# Side-chain changes in a nanobody against a RelE/StbE family toxin

A surface that mixes hydrophobic groups with charged ones poses a chemical problem: a binder has to cover the first without cutting the second off from water or a polar partner. The target here, a bacterial type II toxin-antitoxin system mRNA interferase toxin of the RelE/StbE family, presented such a site, with leucine, valine and isoleucine lying among lysine, arginine and glutamate on helices and neighbouring strands.

Target sequence: MVNYKVLIKNSAEKELRFLPGMDLKRVVKRLARLSINPRPVGSEKLSGQNHYRIRQGNWRIIYSVNEQRKEVAIFRIGHRREVYRND

Starting nanobody (VHH) sequence: QWQLVESGGGLVQAGGSLRLSCTASGFTIRDLVMGWYRQTAGNEREWVAFIIDDGLTIYADSVKGRFTISRDNAKNTVYLQMNSLKPEDTAVYYCATLAGDRYPHSSWGQGTPVTVSS

Predicted complex (target, then binder):
């Protein structure tokens, strides 16, 4: 049962656009599932109000949950290899 | 050859509604993620909505509460119901699948123009 509306911010839309094809499909499906459960197994609450991170393969998704409006807002989709290259 | 054809665009007054259709030929959409995008002059093509194979949907923040994406797998067709239209919704609207590389032109339809007058 759908409980939340999942909204993609412009910043995440551009990042999503550059995902490889199978990764893009998997990420889009993972995002859509947040409409049913915005805090799935493996989600990590970040500092700050109602901000969370989940993973799909090598990709990290940052989002927020607004319980009053029943909205999930996707802010960022980033590649985990960014950590390996921060030298 | 496989193809996506958009239709339903046109000129409409602000506050009005339009329903866009996107029909696929040469392949079935049943197991695919389908989406709508739009492009205004001088800007990059932007995301509007996706619908995944089991019917769950994702929307751009700019269209929340006004647009609804849906699919009819038996008709091999995806729809975009656009309500409460604003002049800033003026764009060419495109249908696409995520079956190939991310957003390749061969996965895009030819587009249907929508003009919302004030």
């Amino acid at each position: 049962m759908v409980n939340y509306k999942v909204l993609i911010k412009n910043s995440a839309e551009k990042e999503l656009r550059f995902l490889p094809g199978m990764d893009l499909k998997r990420v889009v499906k993972r995002l859509a599932r947040l409409s049913i459960n915005p805090r799935p197994v493996g989600s990590e609450k970040l500092s700050g109000q109602n901000h969370y991170r989940i993973r799909q393969g090598n990709w990290r998704i940052i989002y927020s949950v607004n319980e009053q409006r029943k909205e999930v807002a996707i802010f960022r989709i980033g590649h985990r290899r960014e950590v390996y290259r921060n030298d | 050859q496989w193809q996506l054809v958009e239709s339903g665009g046109g000129l409409v007054q602000a506050g009005g509604s339009l329903r866009l259709s996107c029909t696929a030929s040469g392949f079935t959409i049943r197991d695919l993620v389908m989406g709508w995008y739009r492009q205004t002059a001088g800007n990059e093509r932007e995301w509007v909505a996706f619908i995944i194979d089991d019917g769950l949907t994702i929307y751009a923040d700019s269209v929340k509460g006004r647009f609804t994406i849906s699919r009819d797998n038996a008709k091999n067709t995806v729809y975009l119901q656009m309500n409460s239209l604003k002049p800033e919704d003026t764009a060419v609207y495109y249908c696409a699948t995520l079956a190939g590389d991310r957003y390749p032109h061969s996965s895009w339809g030819q587009g249907t123009p929508v003009t919302v007058s004030s």

Nothing was measured in a laboratory; every structure and every effect came from computational prediction. Each variant was made from the best design so far and compared with it. Numbering runs sequentially along each chain, without an antibody scheme, and residues belong to the nanobody unless marked as the target's.

## Variant 1: Y103R

Y103R, in the CDR3 loop, left computed binding about where it had been. The tyrosine had rested against target R17 and L24, whereas the arginine found no lasting partner. Since those contacts were lost at no clear cost, they probably contributed little. The starting design was retained.

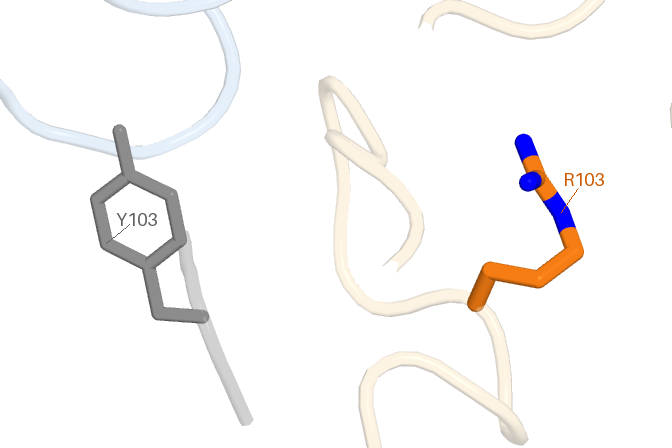
Y103R is shown with the old binder laid onto the new pose, the old side chain gray and the new one orange; target residues, blue in close-ups, are too distant to appear here. In every panel, a dashed line is a polar contact in that particular model; the discussion ignores those that don't recur across predictions.

## Variant 2: D31Y and I58Y

Together, D31Y in CDR1 and I58Y in CDR2 were predicted to diminish binding. Position 31 had no steady contact before or after. I58 had nestled between target strand residues V6 and I8 and target helix residues V28, L31 and A32. Y58 reached only target V28, K29 and A32, and the nanobody sat differently. The ring may have been too bulky for that space, although the paired change left the cause uncertain. Neither change was kept.

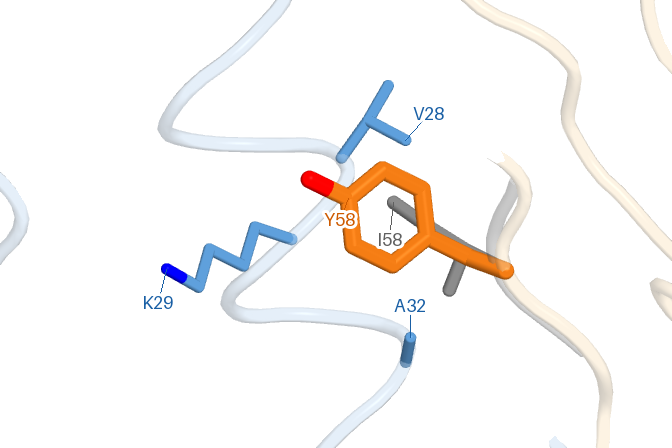
I58Y is shown with target V28, K29 and A32, the old binder laid onto the new pose.

## Variant 3: R30S and I52T

With R30S in CDR1 and I52T in CDR2, computed binding went up. Neither arginine nor serine at position 30 engaged the target consistently. I52 had touched target K29 and A32, and the smaller threonine kept only the contact with the lysine.

These contacts did not explain the gain. Removing a positive charge might have eased the approach to a basic surface, or threonine might have suited the neighbouring lysine, but the two effects could not be separated. Both changes were carried forward.

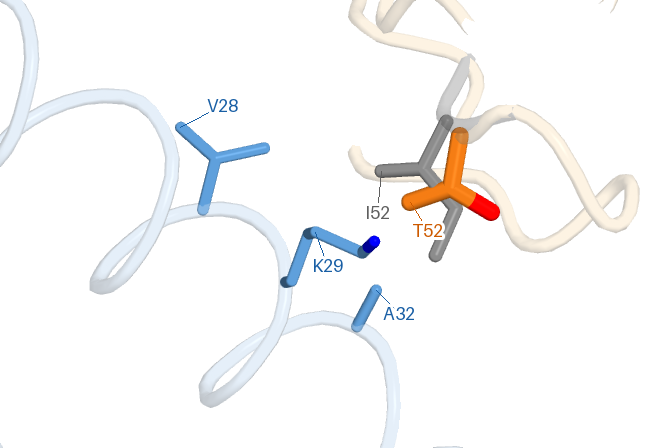
I52T is shown beside target V28, K29 and A32.

## Variant 4: V33Y and D53Q

The pairing of V33Y in CDR1 with D53Q in CDR2 was expected to reduce affinity greatly. Both original residues had engaged target K29, the valine through packing and the aspartate through a salt bridge. The variant could not be placed reliably on the target, so its contacts were unknown. Crowding by tyrosine and loss of the negative charge were both plausible causes, and the pair was dropped.

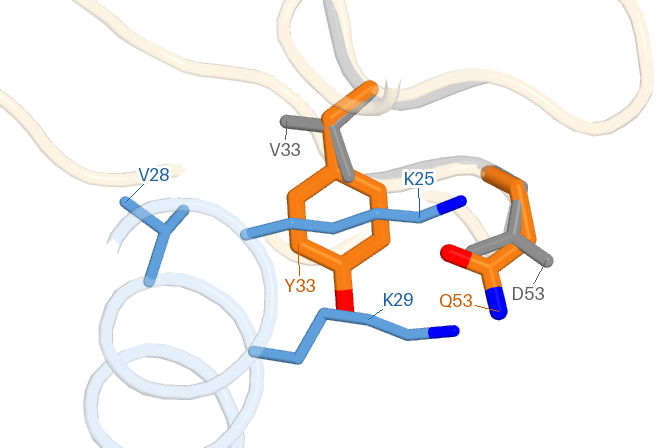
V33Y and D53Q are shown with target K25, V28 and K29, the variant laid onto the earlier design's pose.

## Variant 5: A99M

A99M, in CDR3, was predicted to diminish binding. Alanine had only grazed target K25, and the longer methionine merely brushed target M22 and K25. The added hydrophobic bulk thus gained no substantial packing, though such faint contacts gave no clear reason for the decline. A99 stayed.

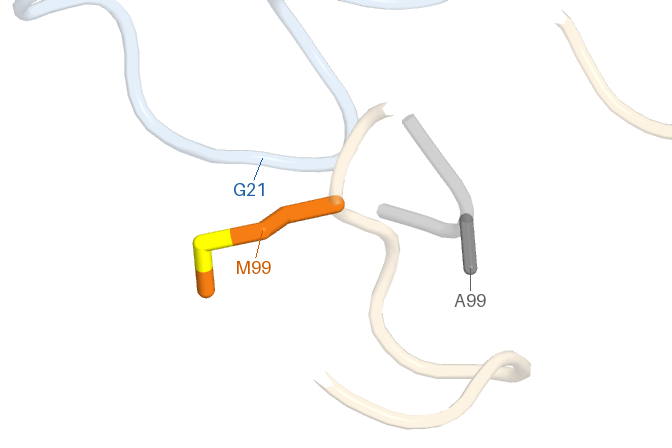
A99M is shown near target G21, the old binder laid onto the new pose.

## Variant 6: L98E

After the CDR3 change L98E, computed binding went up sharply. Leucine had lain against target L24 and V28, while glutamate lay against target L24 and K25. The framework's contacts shifted too: R45 gained a backbone hydrogen bond to target R17, and W47 exchanged its packing on target I8 for target L24.

Glutamate can pack with its methylene groups while carrying a negative charge at its tip, which plausibly suited a spot between a leucine and a lysine. No salt bridge was seen, however, so the benefit may have come from looser electrostatic attraction or from the framework's adjustment. L98E joined R30S and I52T in the best design so far.

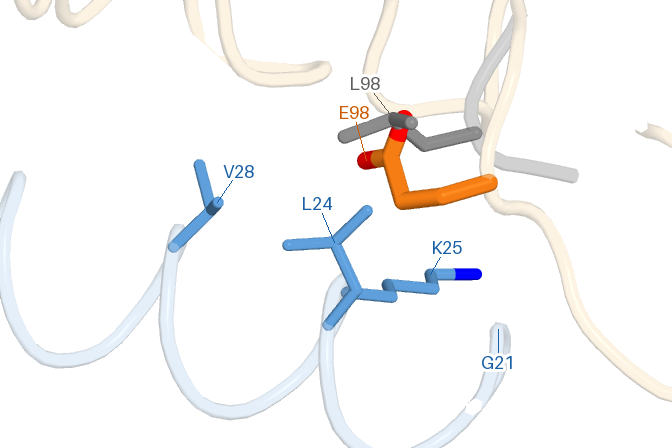
L98E is shown among target G21, L24, K25 and V28.

## Variant 7: I29F and E98L

Combining I29F in CDR1 with the reversal E98L was expected to reduce affinity. Position 29 had no stable contact in either form. The restored leucine touched target L24, K25 and V28, while W47 regained target I8 but lost both target L24 and its backbone hydrogen bond to target E13.

Leucine therefore reached more of the helix than glutamate had, yet the design fared worse. This agreed with a preference for glutamate at position 98, although I29F could have contributed. Both changes were discarded.

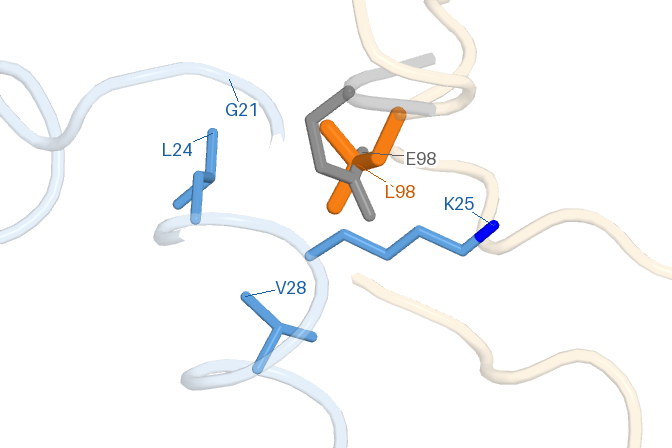
E98L is shown among target G21, L24, K25 and V28.

## Variant 8: G100D

G100D, also in CDR3, sent computed binding down. Neither glycine nor aspartate held a steady contact with the target, so the interface offered no direct explanation. Glycine allows backbone angles that are difficult for other residues, and the loop may have depended on that freedom. G100 was retained.

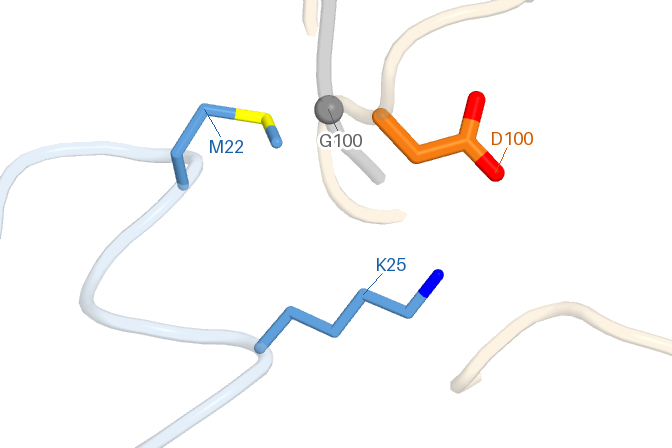
G100D is shown with target M22 and K25.

## Variant 9: S30R and G100D

Making the CDR1 reversal S30R together with G100D was predicted to diminish binding. Position 30 again had no lasting partner. This time D100 formed a salt bridge with target K25, and framework E46 no longer sat close to the like charge of target E13.

Both features looked favourable, so the contacts did not account for the result. Because G100D had also fared worse alone, the loss could not be assigned to S30R; giving up glycine may have cost more than a salt bridge repaid. Neither change was adopted.

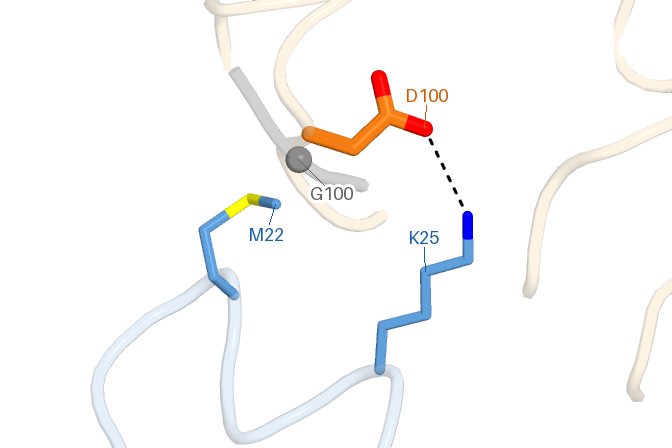
G100D is shown in this variant beside target M22 and K25.

## Variant 10: S106D

S106D, near the end of CDR3, was expected to reduce affinity. Neither side chain met the target consistently, which left the cause unclear. Along with G100D, the result suggested that adding negative charge was not enough by itself, even against a site rich in lysine and arginine. Serine was kept.

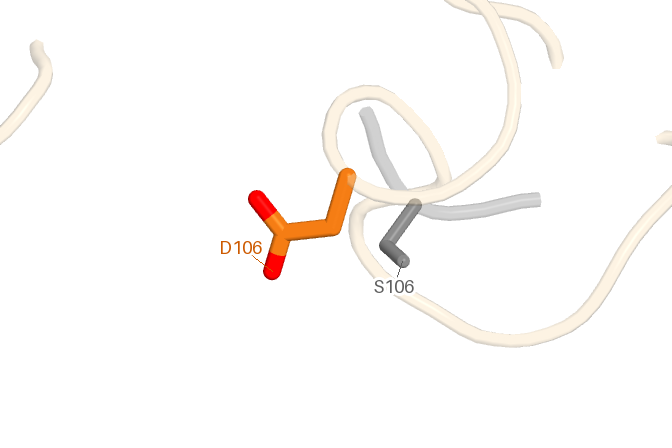
S106D is shown with the old binder laid onto the new pose and no target residue near enough to draw.

## Variant 11: V33T and Y59F

When V33T in CDR1 was combined with Y59F in CDR2, computed binding went down steeply. V33 had packed against target V28 and K29, but threonine, similar in shape and more polar, only skimmed target V28. F59 preserved the backbone hydrogen bonds to target V6 and I8, and W47 moved its packing from target L24 to target I8.

Weaker hydrophobic contact at position 33 was the most visible explanation, but loss of the tyrosine hydroxyl could also have mattered. The pair was set aside.

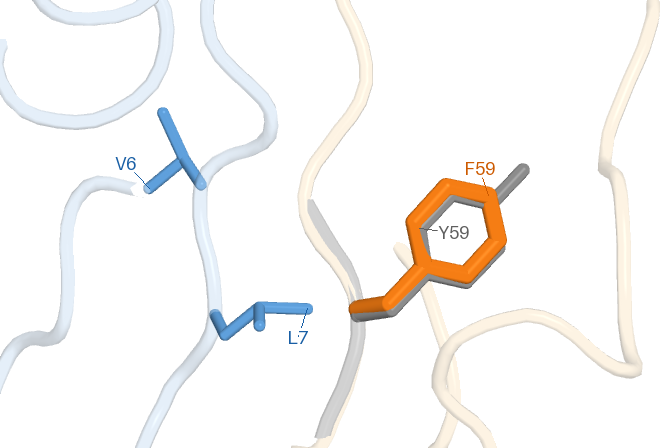
Y59F is shown alongside target V6 and L7.

## Variant 12: L56I and E98A

L56I in CDR2 and E98A in CDR3 were jointly predicted to diminish binding severely. L56 had covered target A32, R33 and I36, and E98 had rested on target L24 and K25. No trustworthy arrangement of the new complex emerged. Isoleucine branches closer to the backbone than leucine, and alanine lacks both the reach and the charge of glutamate, so either change could have disturbed the fit. Neither was carried forward.

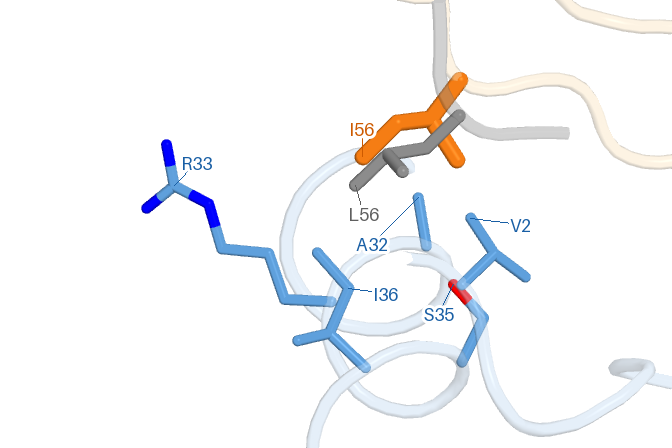
L56I is shown with target V2, A32, R33, S35 and I36.

## Variant 13: I58F

On its own, the CDR2 change I58F was expected to reduce affinity greatly. Isoleucine had fitted among target V6, I8, V28, L31 and A32, whereas the phenylalanine variant had no dependable position on the target. Both side chains are hydrophobic, so shape was the likely problem: a broad, rigid ring cannot fill a recess the way a compact branched chain does. I58 remained.

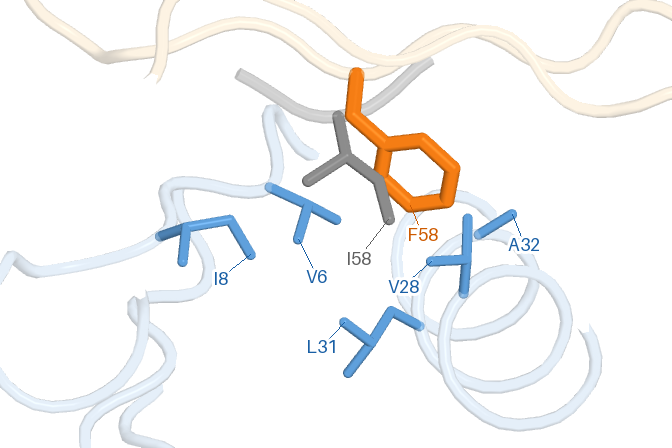
I58F is shown among target V6, I8, V28, L31 and A32.

## Variant 14: D53W

With D53W in CDR2, computed binding went down by a large margin. Aspartate had formed a salt bridge with target K29, and the tryptophan complex was too uncertain to interpret. The change removed a charge and added much bulk, so both could have mattered. The earlier variant containing D53Q had also lost this charge, consistent with an important role for the salt bridge. D53 was kept.

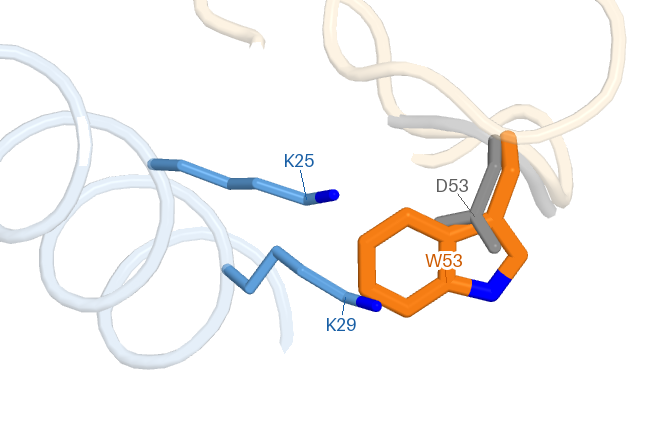
D53W is shown with target K25 and K29, the variant laid onto the earlier design's pose.

## Variant 15: I58W

I58W was predicted to diminish binding drastically. In place of isoleucine's packing between the target's strand and helix, there was no reliable binding arrangement. Variants with tyrosine, phenylalanine and tryptophan here had all fared worse, supporting the inference that the recess had too little room for an aromatic ring. The change was rejected.

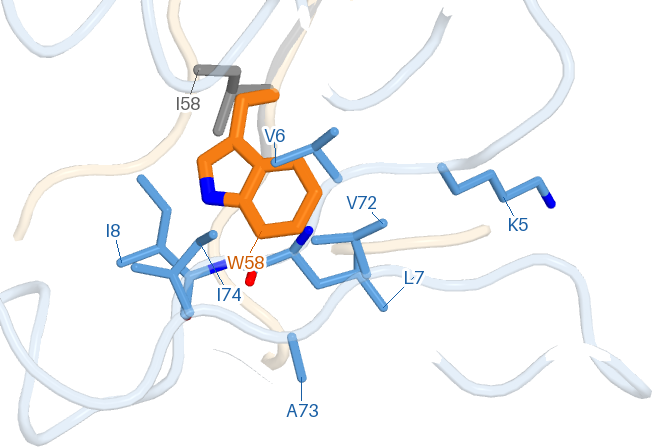
I58W is shown with target K5, V6, L7, I8, V72, A73 and I74, the variant laid onto the earlier design's pose.

## Variant 16: T57A and Y59N

The CDR2 changes T57A and Y59N were expected to reduce affinity by a large amount. Position 57 made only glancing contact with target V6 before and after, and N59 kept the backbone hydrogen bonds to target V6 and I8. Elsewhere, D31 gained a backbone hydrogen bond to target K25, and W47 lost its contact with target L24.

The local contacts did not explain so large a drop. Y59 may have helped to support the nanobody's own binding surface, but it was never changed alone. Neither change was retained.

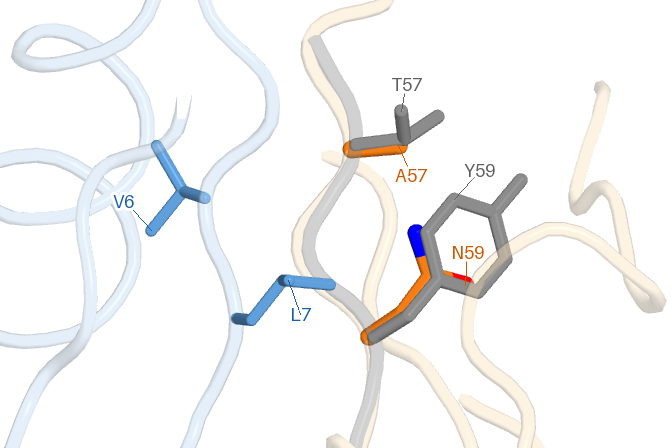
Y59N and T57A are shown next to target V6 and L7.

## Variant 17: L56M

L56M, in CDR2, drove computed binding far down. Methionine touched target A32, R33 and I36, just as leucine had, so the identity of its neighbours did not explain the loss. Leucine's particular branched shape may have fitted the helix more closely than a flexible, unbranched chain, an idea also compatible with the variant containing L56I. L56 stayed.

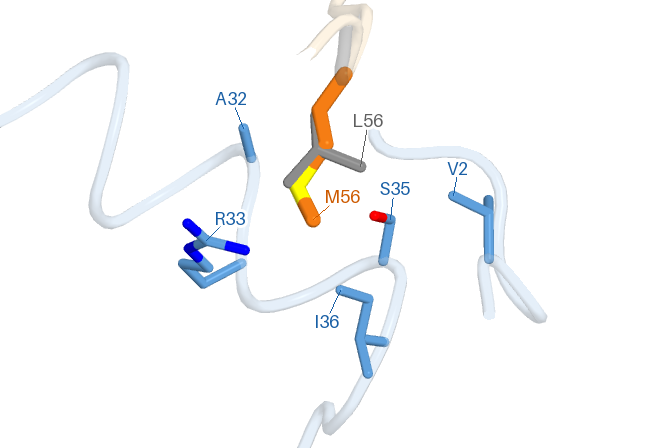
L56M is shown with target V2, A32, R33, S35 and I36.

## The design with R30S, I52T and L98E

The best design overall was variant 6, which carried R30S, I52T and L98E. Its interface was modelled with confidence, and its predicted binding was far better than that of the starting nanobody.

Final sequence: QWQLVESGGGLVQAGGSLRLSCTASGFTISDLVMGWYRQTAGNEREWVAFITDDGLTIYADSVKGRFTISRDNAKNTVYLQMNSLKPEDTAVYYCATEAGDRYPHSSWGQGTPVTVSS

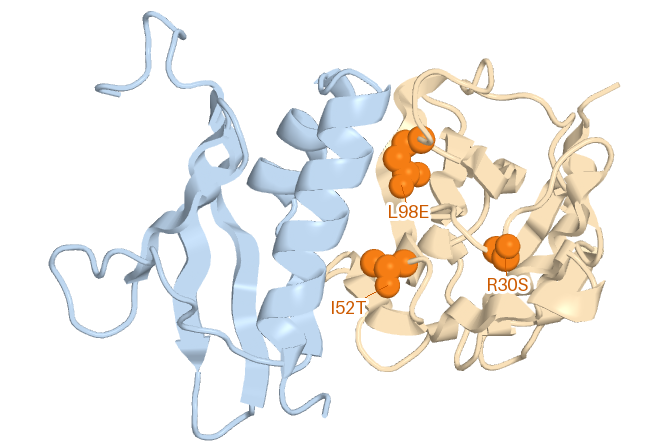
The whole final complex is shown with the target pale blue, the binder pale orange and the side chains that differ from the start as orange spheres.

## What this target wants from a binder

The predictions favoured closely fitted aliphatic side chains at the centre of the interface: isoleucine at position 58 between the target's strand and helix, leucine at 56 against target A32, R33 and I36, and probably valine at 33 against target V28 and K29. The aromatic W47 and F50, which were never varied, extended the packing around target L24. Y59 and D61 paired their backbones with the target's strand, and tyrosine remained the safest choice at 59.

Around this centre, the predictions favoured acidic residues at particular places, most clearly glutamate at 98 beside target L24 and K25, and aspartate at 53 facing target K29. Untested salt bridges also linked E44 to target R17, D54 to target R33, D61 to target K9 and K64 to target E71. Serine at 30 and threonine at 52 were favoured as a pair, while position 103 tolerated arginine in the starting design.

The predictions argued against aromatic rings at 58, tryptophan at 53, methionine at 56 or 99, and aspartate at 100 or 106. They favoured matching shape and charge to each position over simply adding hydrophobic bulk or negative charge.